# Substitutions in a minibinder against a *Fictibacillus aquaticus* abasic site processing protein

The starting design is a 68-residue minibinder that lays two helices against the abasic site processing protein of *Fictibacillus aquaticus*, with the second helix making most of the contacts. All structures and outcomes here come from computational prediction, with no affinities measured.

Target sequence: MINGLITAITSWLVLSCSDSFIQSKGDDYMCGRYFLYADIEVIVDAFDLDQELEYEKRYNIAPSQGVLAVVAGRNAYKAGYLEWGYPVFYEGKAKPVINARAETVSEKQSFRESFAKRRCLILTSGYYEWRPEGRGKQPYRFTKRDEGLFAFAGIWTRNPEKKEKPAACAILTKQADHFFEPYHHRMPMFMSIEEGKKWLSYHDDELTRNSELKLEAIPVSAAVNNVKNNEPGCIEPITN

Starting design: MNPKQFDAQFRIIDEADREVNAKIAELKRTGGDPEEIAEYEQIAEALNQADVALYFEEQEYDFKNYGR

In silico complex, binder last:
């Protein structure tokens, strides 16, 4: 009885997900883009960091890259780099995901331990989304009006298959609200620095509350489409 | 598959996952049959695998359609 139920659920869900997509593209995760160009002094001051930090401004950060993150240590915040690609186990192998859905992150087998024990903030100056427009896609950047520093809520872990690999993270996402929905049906769970400190305290459980931050959407040129382009021109506004 | 279909499938998996894990917790709390617990844990693992597969399908969709 239960074995028949397991088979039916598994078969139904696999068929609903389309076998052709699973077979052809399981390892491709070239989605998600953001940028960080805050001055290092702003970053250090925001968290009272007492450490030397290798840092350079980056205008086109993509999955699989090292991303600057902050965690809460025992008595101080710590900054460091995490690989953007959180390991989840699929068919006995660790494979990377770049996002975790905040609506269920505390419950899901892949994420709940990290949600409870290994939170991070992924520092950002803003992020990109591609809005479908006719036959093409128009990239937009989302920034604070003052273009200042903020963060994404994240979780992290070590790859259990390889202890030498760097720790890795995922960005929490949630259902887009009215302002963000025209660009994508999901949005990153972004936070002010003060909201982020509450996230890192492990006492804040209001995962679905919208941030008080107001971001603006600004169209940018297609320069950002090439993931290897790390020039300041990626963030330059265009007139359309 | 489109964004509404992804959300609907995640919801189905999420609801089933909650029910199965609630049943496991109830059986463990009340000293339930170990074989029954093991059968529900197999269902929970199948749901976890479906959830992860759907994560990968959504990542591929976003890559093709949004440049993310």
């Amino acid at each position: 009885m239960i074995n028949g139920l397991i088979t039916a659920i598994t078969s139904w869900l696999v068929l609903s997900c389309s076998d052709s997509f699973i077979q052809s593209k399981g390892d491709d995760y070239m989605c998600g883009r953001y940028f960080l160009y805050a001055d290092i002094e702003v970053i250090v001051d925001a968290f009272d960091l007492d450490q030397e930090l290798e840092y350079e401004k980056r205008y086109n950060i993509a999955p699989s890259q090292g991303v600057l993150a902050v965690v809460a240590g025992r008595n101080a915040y710590k900054a460091g780099y995490l690989e953007w690609g959180y390991p989840v186990f699929y068919e006995g192998k660790a494979k990377p995901v770049i996002n975790a859905r905040a609506e269920t992150v505390s419950e899901k087998q892949s994420f709940r331990e990290s949600f409870a024990k290994r939170r991070c903030l992924i520092l950002t100056s803003g992020y990109y989304e591609w809005r479908p427009e006719g036959r093409g896609k128009q990239p937009y950047r989302f920034t604070k009006r003052d273009e200042g520093l903020f963060a994404f809520a994240g979780i992290w872990t070590r790859n259990p298959e390889k202890k030498e690999k760097p720790a890795a993270c995922a960005i929490l996402t949630k259902q887009a609200d009215h302002f963000f929905e025209p660009y994508h049906h999901r949005m990153p769970m972004f936070m002010s620095i003060e909201e982020g400190k509450k996230w890192l305290s492990y006492h804040d459980d209001e995962l679905t509350r919208n941030s008080e931050l107001k971001l603006e959407a600004i169209p940018v040129s297609a320069a950002v489409n090439n993931v290897k382009n790390n020039e300041p021109g990626c963030i330059e506004p265009i007139t359309n | 598959m489109n964004p509404k279909q992804f959300d609907a499938q995640f919801r189905i998996i999420d609801e089933a996952d909650r029910e199965v894990n609630a049943k496991i917790a109830e059986l463990k709390r009340t000293g339930g049959d170990p074989e029954e617990i093991a059968e529900y844990e197999q269902i929970a693992e199948a749901l976890n695998q479906a959830d992860v597969a759907l994560y990968f399908e959504e990542q591929e969709y976003d890559f093709k359609n949004y440049g993310r």

On the binder's first helix, Asp7, Asp14 and Arg18 form salt bridges with target Arg101, Lys108 and Glu107, respectively. The second helix runs from the target's N-terminal helix, past the strands carrying target Tyr90 and Val97, to target His184.

## Leucine in place of Ala46, aspartate in place of Asn48

Both substitutions lie in the binder's second helix, where Ala46 grazes target Ile6 and Thr10, and Asn48 rests against target Gln109. The design is predicted to bind far worse and is set aside. It has no reliable modelled position on the target, so contacts cannot explain the loss or assign it to either substitution.

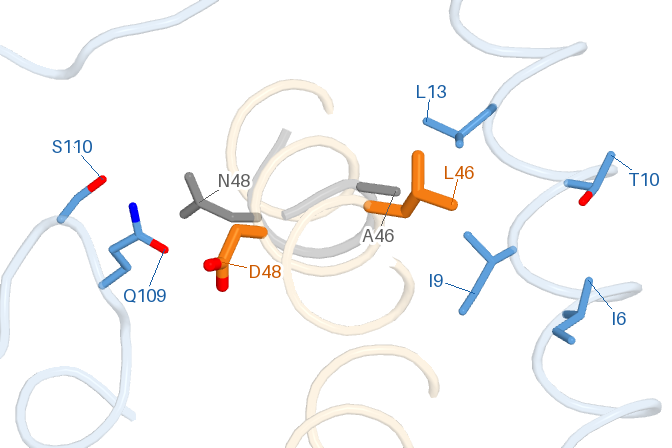
Leucine in place of Ala46 and aspartate in place of Asn48 near target Ile6, Thr10 and Gln109, with old side chains gray, new ones orange and target residues blue. The close-ups each come from a single predicted structure, whose polar contacts are dashed; the description keeps to bonds found in a majority of the models.

## Leucine in place of Asp62

Late in the second helix, binder Asp62 hydrogen-bonds to target His184. With leucine there, the modelled interface holds level, and aspartate stays. Leucine lies against target His184 and His185, so nonpolar contact may make up for the lost bond.

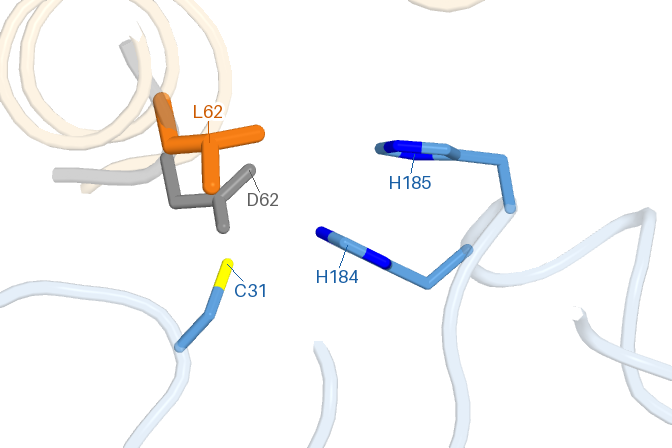
Leucine in place of Asp62, beside target His184 and His185.

## Leucine in place of Ile43

Binder Ile43, early in the second helix, touches target Ile2. The modelled interface improves with leucine, and this design becomes the parent sequence, the base for further substitutions. Leucine meets target Ile6 instead, a turn along the same hydrophobic helix face. It also lacks isoleucine's branch next to the backbone, so it may sit more comfortably in the binder's helix.

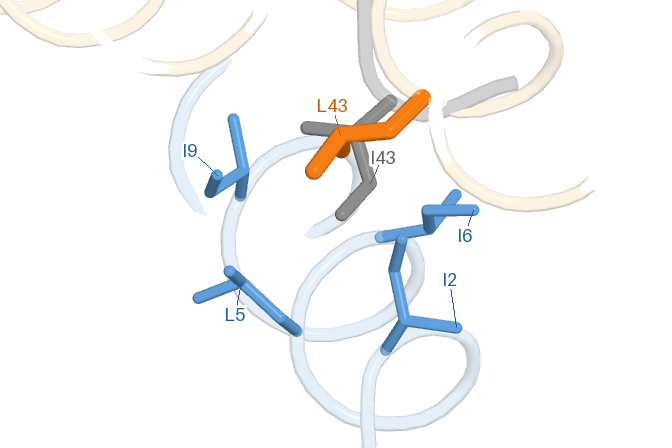
Leucine in place of Ile43, with target Ile2, Leu5, Ile6 and Ile9.

## Asparagine in place of Gln49

From the middle of the second helix, binder Gln49 hydrogen-bonds to the backbone of target Phe89 and Glu91 and leans on target Tyr90. Predicted binding is worse with asparagine, so glutamine remains. No dependable arrangement of the complex emerges, but the same amide on a side chain one carbon shorter plausibly fails to reach that backbone.

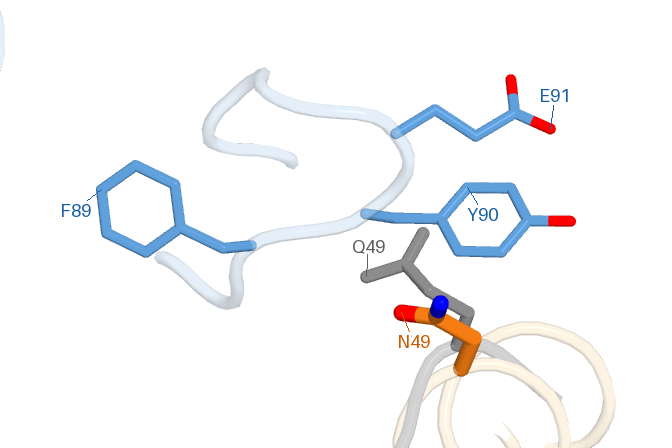
Asparagine in place of Gln49, near target Phe89, Tyr90 and Glu91.

## Glutamine in place of Tyr55, methionine in place of Glu60

In the second helix, binder Tyr55 contacts target Val97, Ala100, Arg101 and Phe111 and hydrogen-bonds to that arginine's backbone. Binder Glu60 has no consistent partner. Together the substitutions improve the modelled interface, and both enter the parent sequence.

Gln55 keeps only the contact with target Phe111, while Met60 brushes target Ser20, Ser24 and Tyr29. These sparse contacts do not explain the gain. Removing a bulky ring or a negative charge may let the helix settle differently, but neither substitution is tested alone.

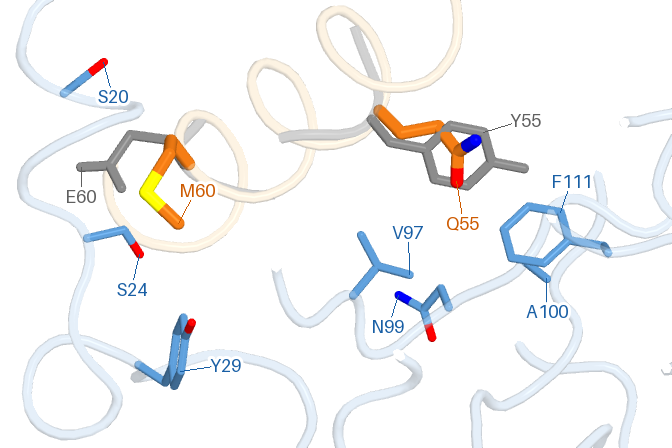
Glutamine in place of Tyr55 and methionine in place of Glu60, with target Ser20, Ser24, Tyr29, Val97 and Phe111.

## Leucine in place of Phe56

In the current parent sequence, binder Phe56 on the second helix touches target Phe21. The leucine design is predicted to bind better and is carried forward. Leu56 nestles among target Phe21, Tyr90 and Lys95, and binder Ala53 regains a contact with target Tyr90 that the previous design lost. A smaller, more flexible hydrophobic side chain probably fits better between these aromatic rings.

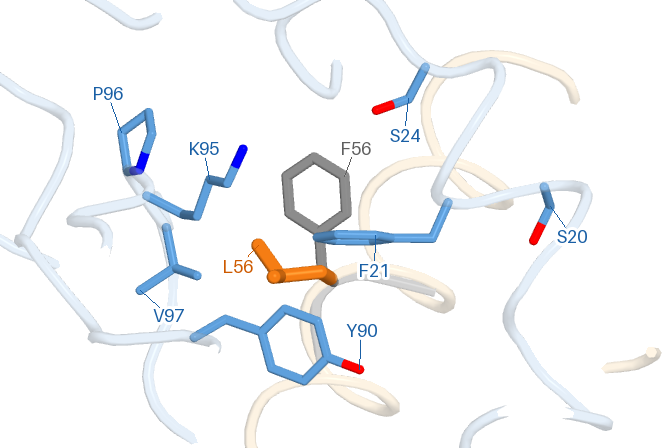
Leucine in place of Phe56, among target Phe21, Tyr90 and Lys95.

## Tyrosine in place of Gln59

A turn further along, binder Gln59 lies against target Met30 and hydrogen-bonds to the backbone of target Pro96 and Ile98. The modelled interface deteriorates sharply with tyrosine, which is dropped. The ring touches target Ile98 but makes neither bond, and binder Ala50 parts from target Leu13. This site likely favors a slender amide that can both donate and accept hydrogen bonds along the target backbone.

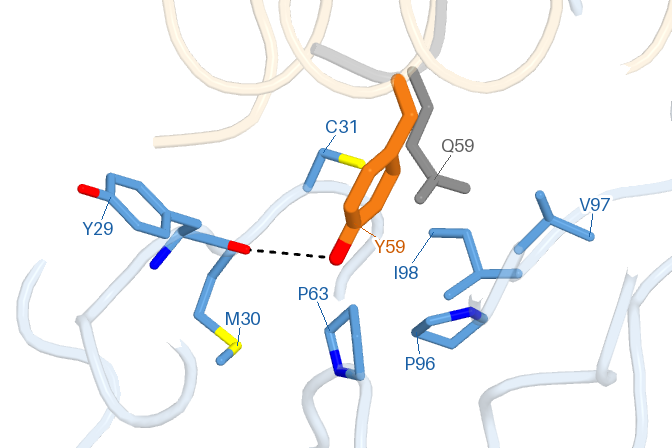
Tyrosine in place of Gln59, near target Met30, Pro96 and Ile98.

## Asparagine in place of Asp62

This substitution removes the charge from binder Asp62, which still hydrogen-bonds to target His184. Predicted binding is about the same, and the parent sequence stands. Asparagine only skims target Met30 and His184, while binder Tyr66 shifts from target Pro132 and His184 to Trp130. As with leucine here, the aspartate's bond appears dispensable.

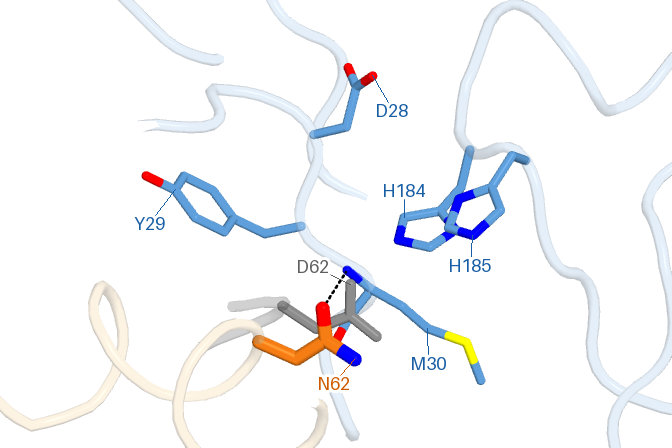
Asparagine in place of Asp62, with target Met30, His184 and His185.

## Alanine in place of Leu43

By now binder Leu43 contacts target Ile2, Leu5 and Ile6. Trimming it to alanine leaves the modelled interface essentially unchanged, and leucine is retained. Alanine still touches target Ile6, while binder Leu47 moves from target Ile9 to Ile6 and binder Ala50 picks up target Thr10. Neighboring residues seem able to compensate for the missing bulk.

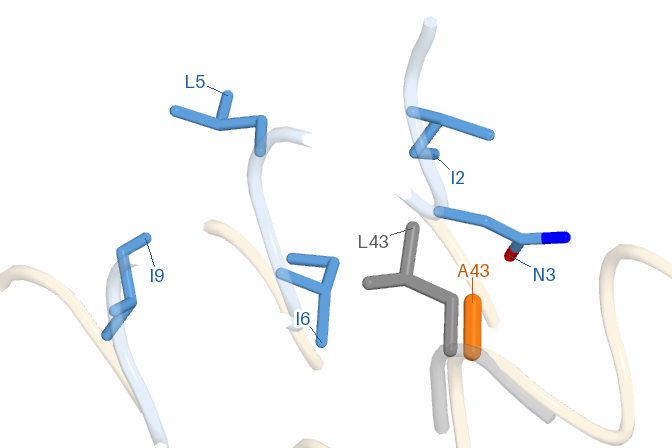
Alanine in place of Leu43, facing target Ile2, Leu5, Ile6 and Ile9.

## Leucine in place of Glu57

Binder Glu57, in the second helix, sits against target Cys17. With leucine the design is predicted to bind worse, so it is not kept. Leucine holds that contact and adds target Phe21, while binder Leu43 loses target Ile2. The cause is unclear, but extra hydrophobic contact here does not yield a better prediction.

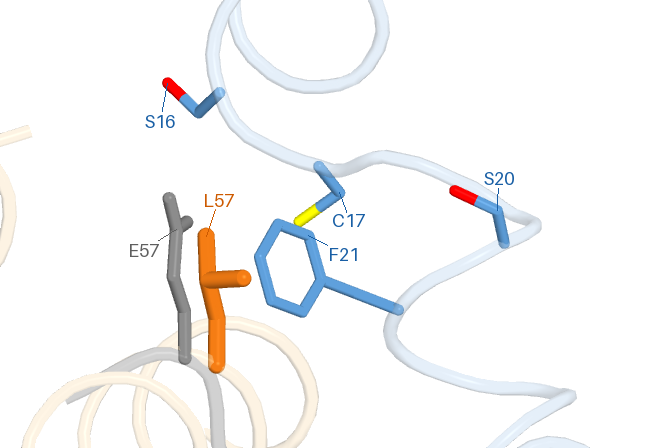
Leucine in place of Glu57, beside target Cys17 and Phe21.

## Phenylalanine in place of Gln49

An aromatic ring replaces the binder amide that bonds to the backbone of target Phe89 and Glu91, alongside Tyr90. The modelled interface deteriorates, and Gln49 stays. Phenylalanine touches target Leu13, Tyr90 and Glu91 but cannot supply those hydrogen bonds. Taken with the asparagine result, this suggests that the position needs both glutamine's polarity and its length.

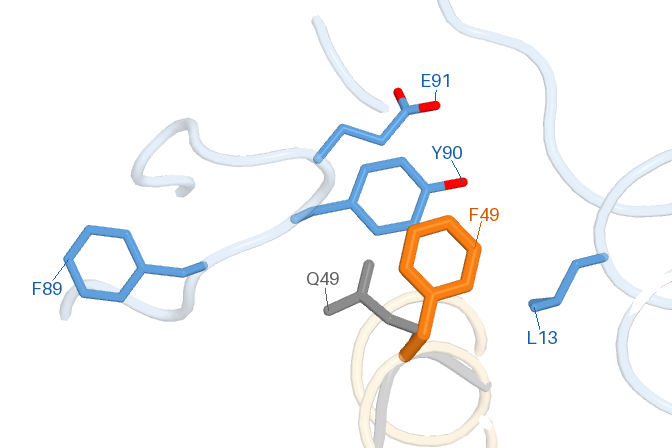
Phenylalanine in place of Gln49, with target Leu13, Phe89, Tyr90 and Glu91.

## Phenylalanine in place of Leu43, aspartate in place of Asn48

Binder Leu43 lies across target Ile2, Leu5 and Ile6, and binder Asn48 meets target Gln109. Predicted binding worsens with the pair, and neither is adopted. Phe43 keeps only target Ile6, while Asp48 still touches target Gln109. Both designs containing Asp48 fare poorly, which hints that a negative charge is unwelcome there, but each carries another substitution that could be responsible.

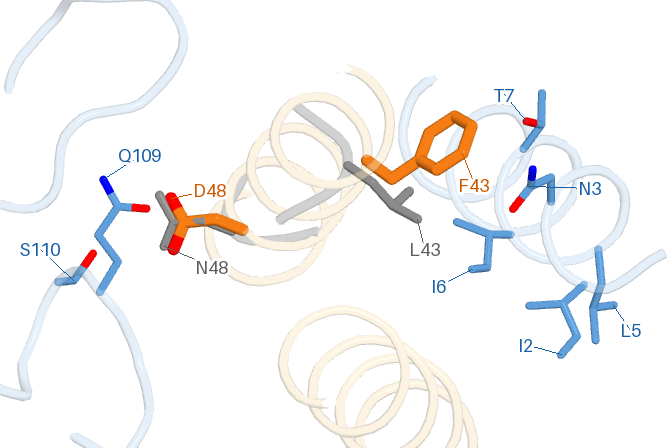
Phenylalanine in place of Leu43 and aspartate in place of Asn48, near target Ile2, Ile6 and Gln109.

## Phenylalanine in place of Tyr66

At the end of the second helix, binder Tyr66 rests on target Pro132 and His184. Removing its hydroxyl makes little difference to predicted binding, and the parent sequence keeps tyrosine. Phenylalanine has the same partners, so the ring probably provides the contact on its own.

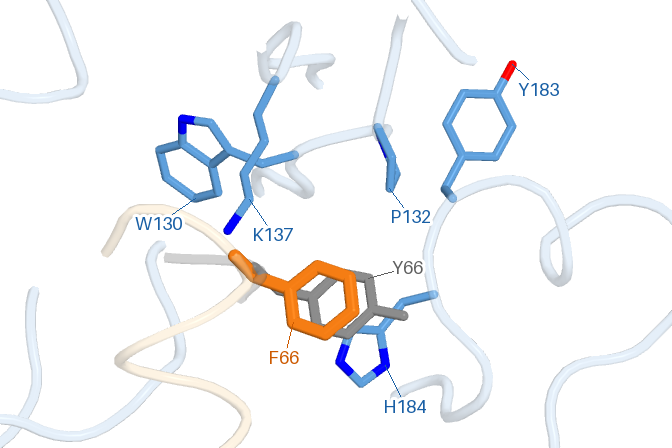
Phenylalanine in place of Tyr66, beside target Pro132 and His184.

## Tyrosine in place of Leu43

This design puts a large, partly polar ring where binder Leu43 meets target Ile2, Leu5 and Ile6. The modelled interface is comparable, and leucine remains. Tyrosine touches target Asn3 and Ile6 and hydrogen-bonds to the former, while binder Ile12 gains target Ile9, and binder Val20 and Leu47 gain target Ile6. This patch apparently rearranges around side chains as different as alanine and tyrosine.

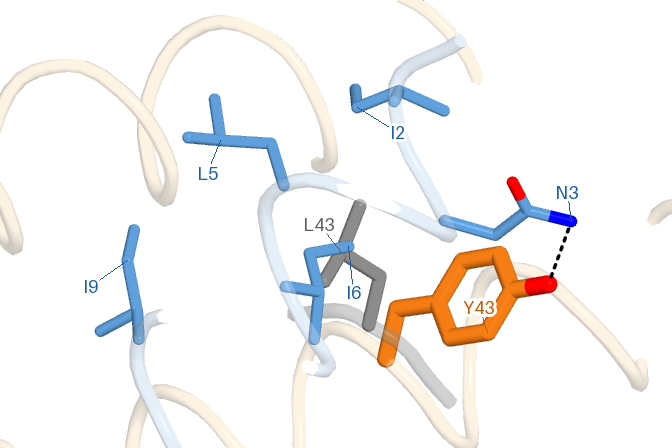
Tyrosine in place of Leu43, with target Asn3, Ile6 and Ile9.

## Isoleucine in place of Asp14, phenylalanine in place of Asn65

On the first helix, binder Asp14 touches target Thr104 and forms a salt bridge with target Lys108. On the second, binder Asn65 hydrogen-bonds through its backbone to target Lys137. The design is predicted to bind about as well as the parent sequence, which is left as it is.

Ile14 contacts target Thr104 and Glu107, and Phe65 preserves the backbone bond, which needs no particular side chain. The salt bridge may be expendable, or its loss may be offset elsewhere in this design.

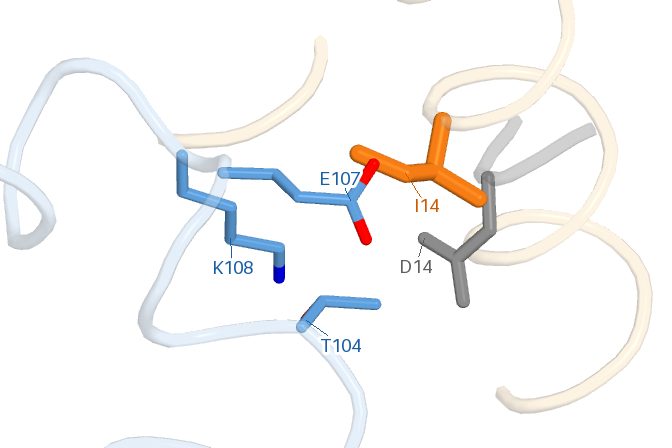
Isoleucine in place of Asp14, near target Thr104, Glu107 and Lys108.

## Leu43, Gln55, Leu56 and Met60 together

The best design has leucine in place of Ile43, glutamine in place of Tyr55, leucine in place of Phe56 and methionine in place of Glu60. It is predicted to bind far better than the starting design, and its interface is modelled with confidence.

Final design: MNPKQFDAQFRIIDEADREVNAKIAELKRTGGDPEEIAEYEQLAEALNQADVALQLEEQMYDFKNYGR

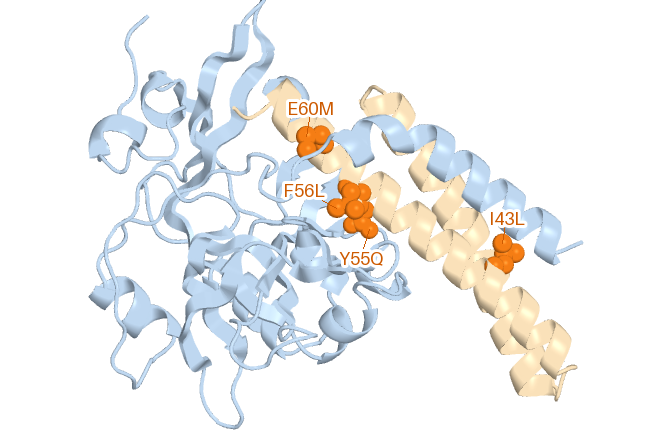
The whole final complex, with the target pale blue, the binder pale orange and the side chains that differ from the start as orange spheres.

The predictions favor glutamine at binder positions 49 and 59, where the amides reach the target backbone at Phe89 and Glu91 and at Pro96 and Ile98. Between them, they favor leucine over phenylalanine at 56, against target Phe21 and Tyr90, with binder Gln55 and Met60 supported only as a pair. At binder position 43, facing target Ile6, leucine is preferred to isoleucine, though alanine and tyrosine serve about as well as leucine. Binder positions 14, 62, 65 and 66 tolerate the substitutions tried.

The predictions argue against shortening binder Gln49, putting an aromatic ring at 49 or 59, or using leucine in place of Glu57. They also disfavor binder Asp48 combined with either Leu46 or Phe43.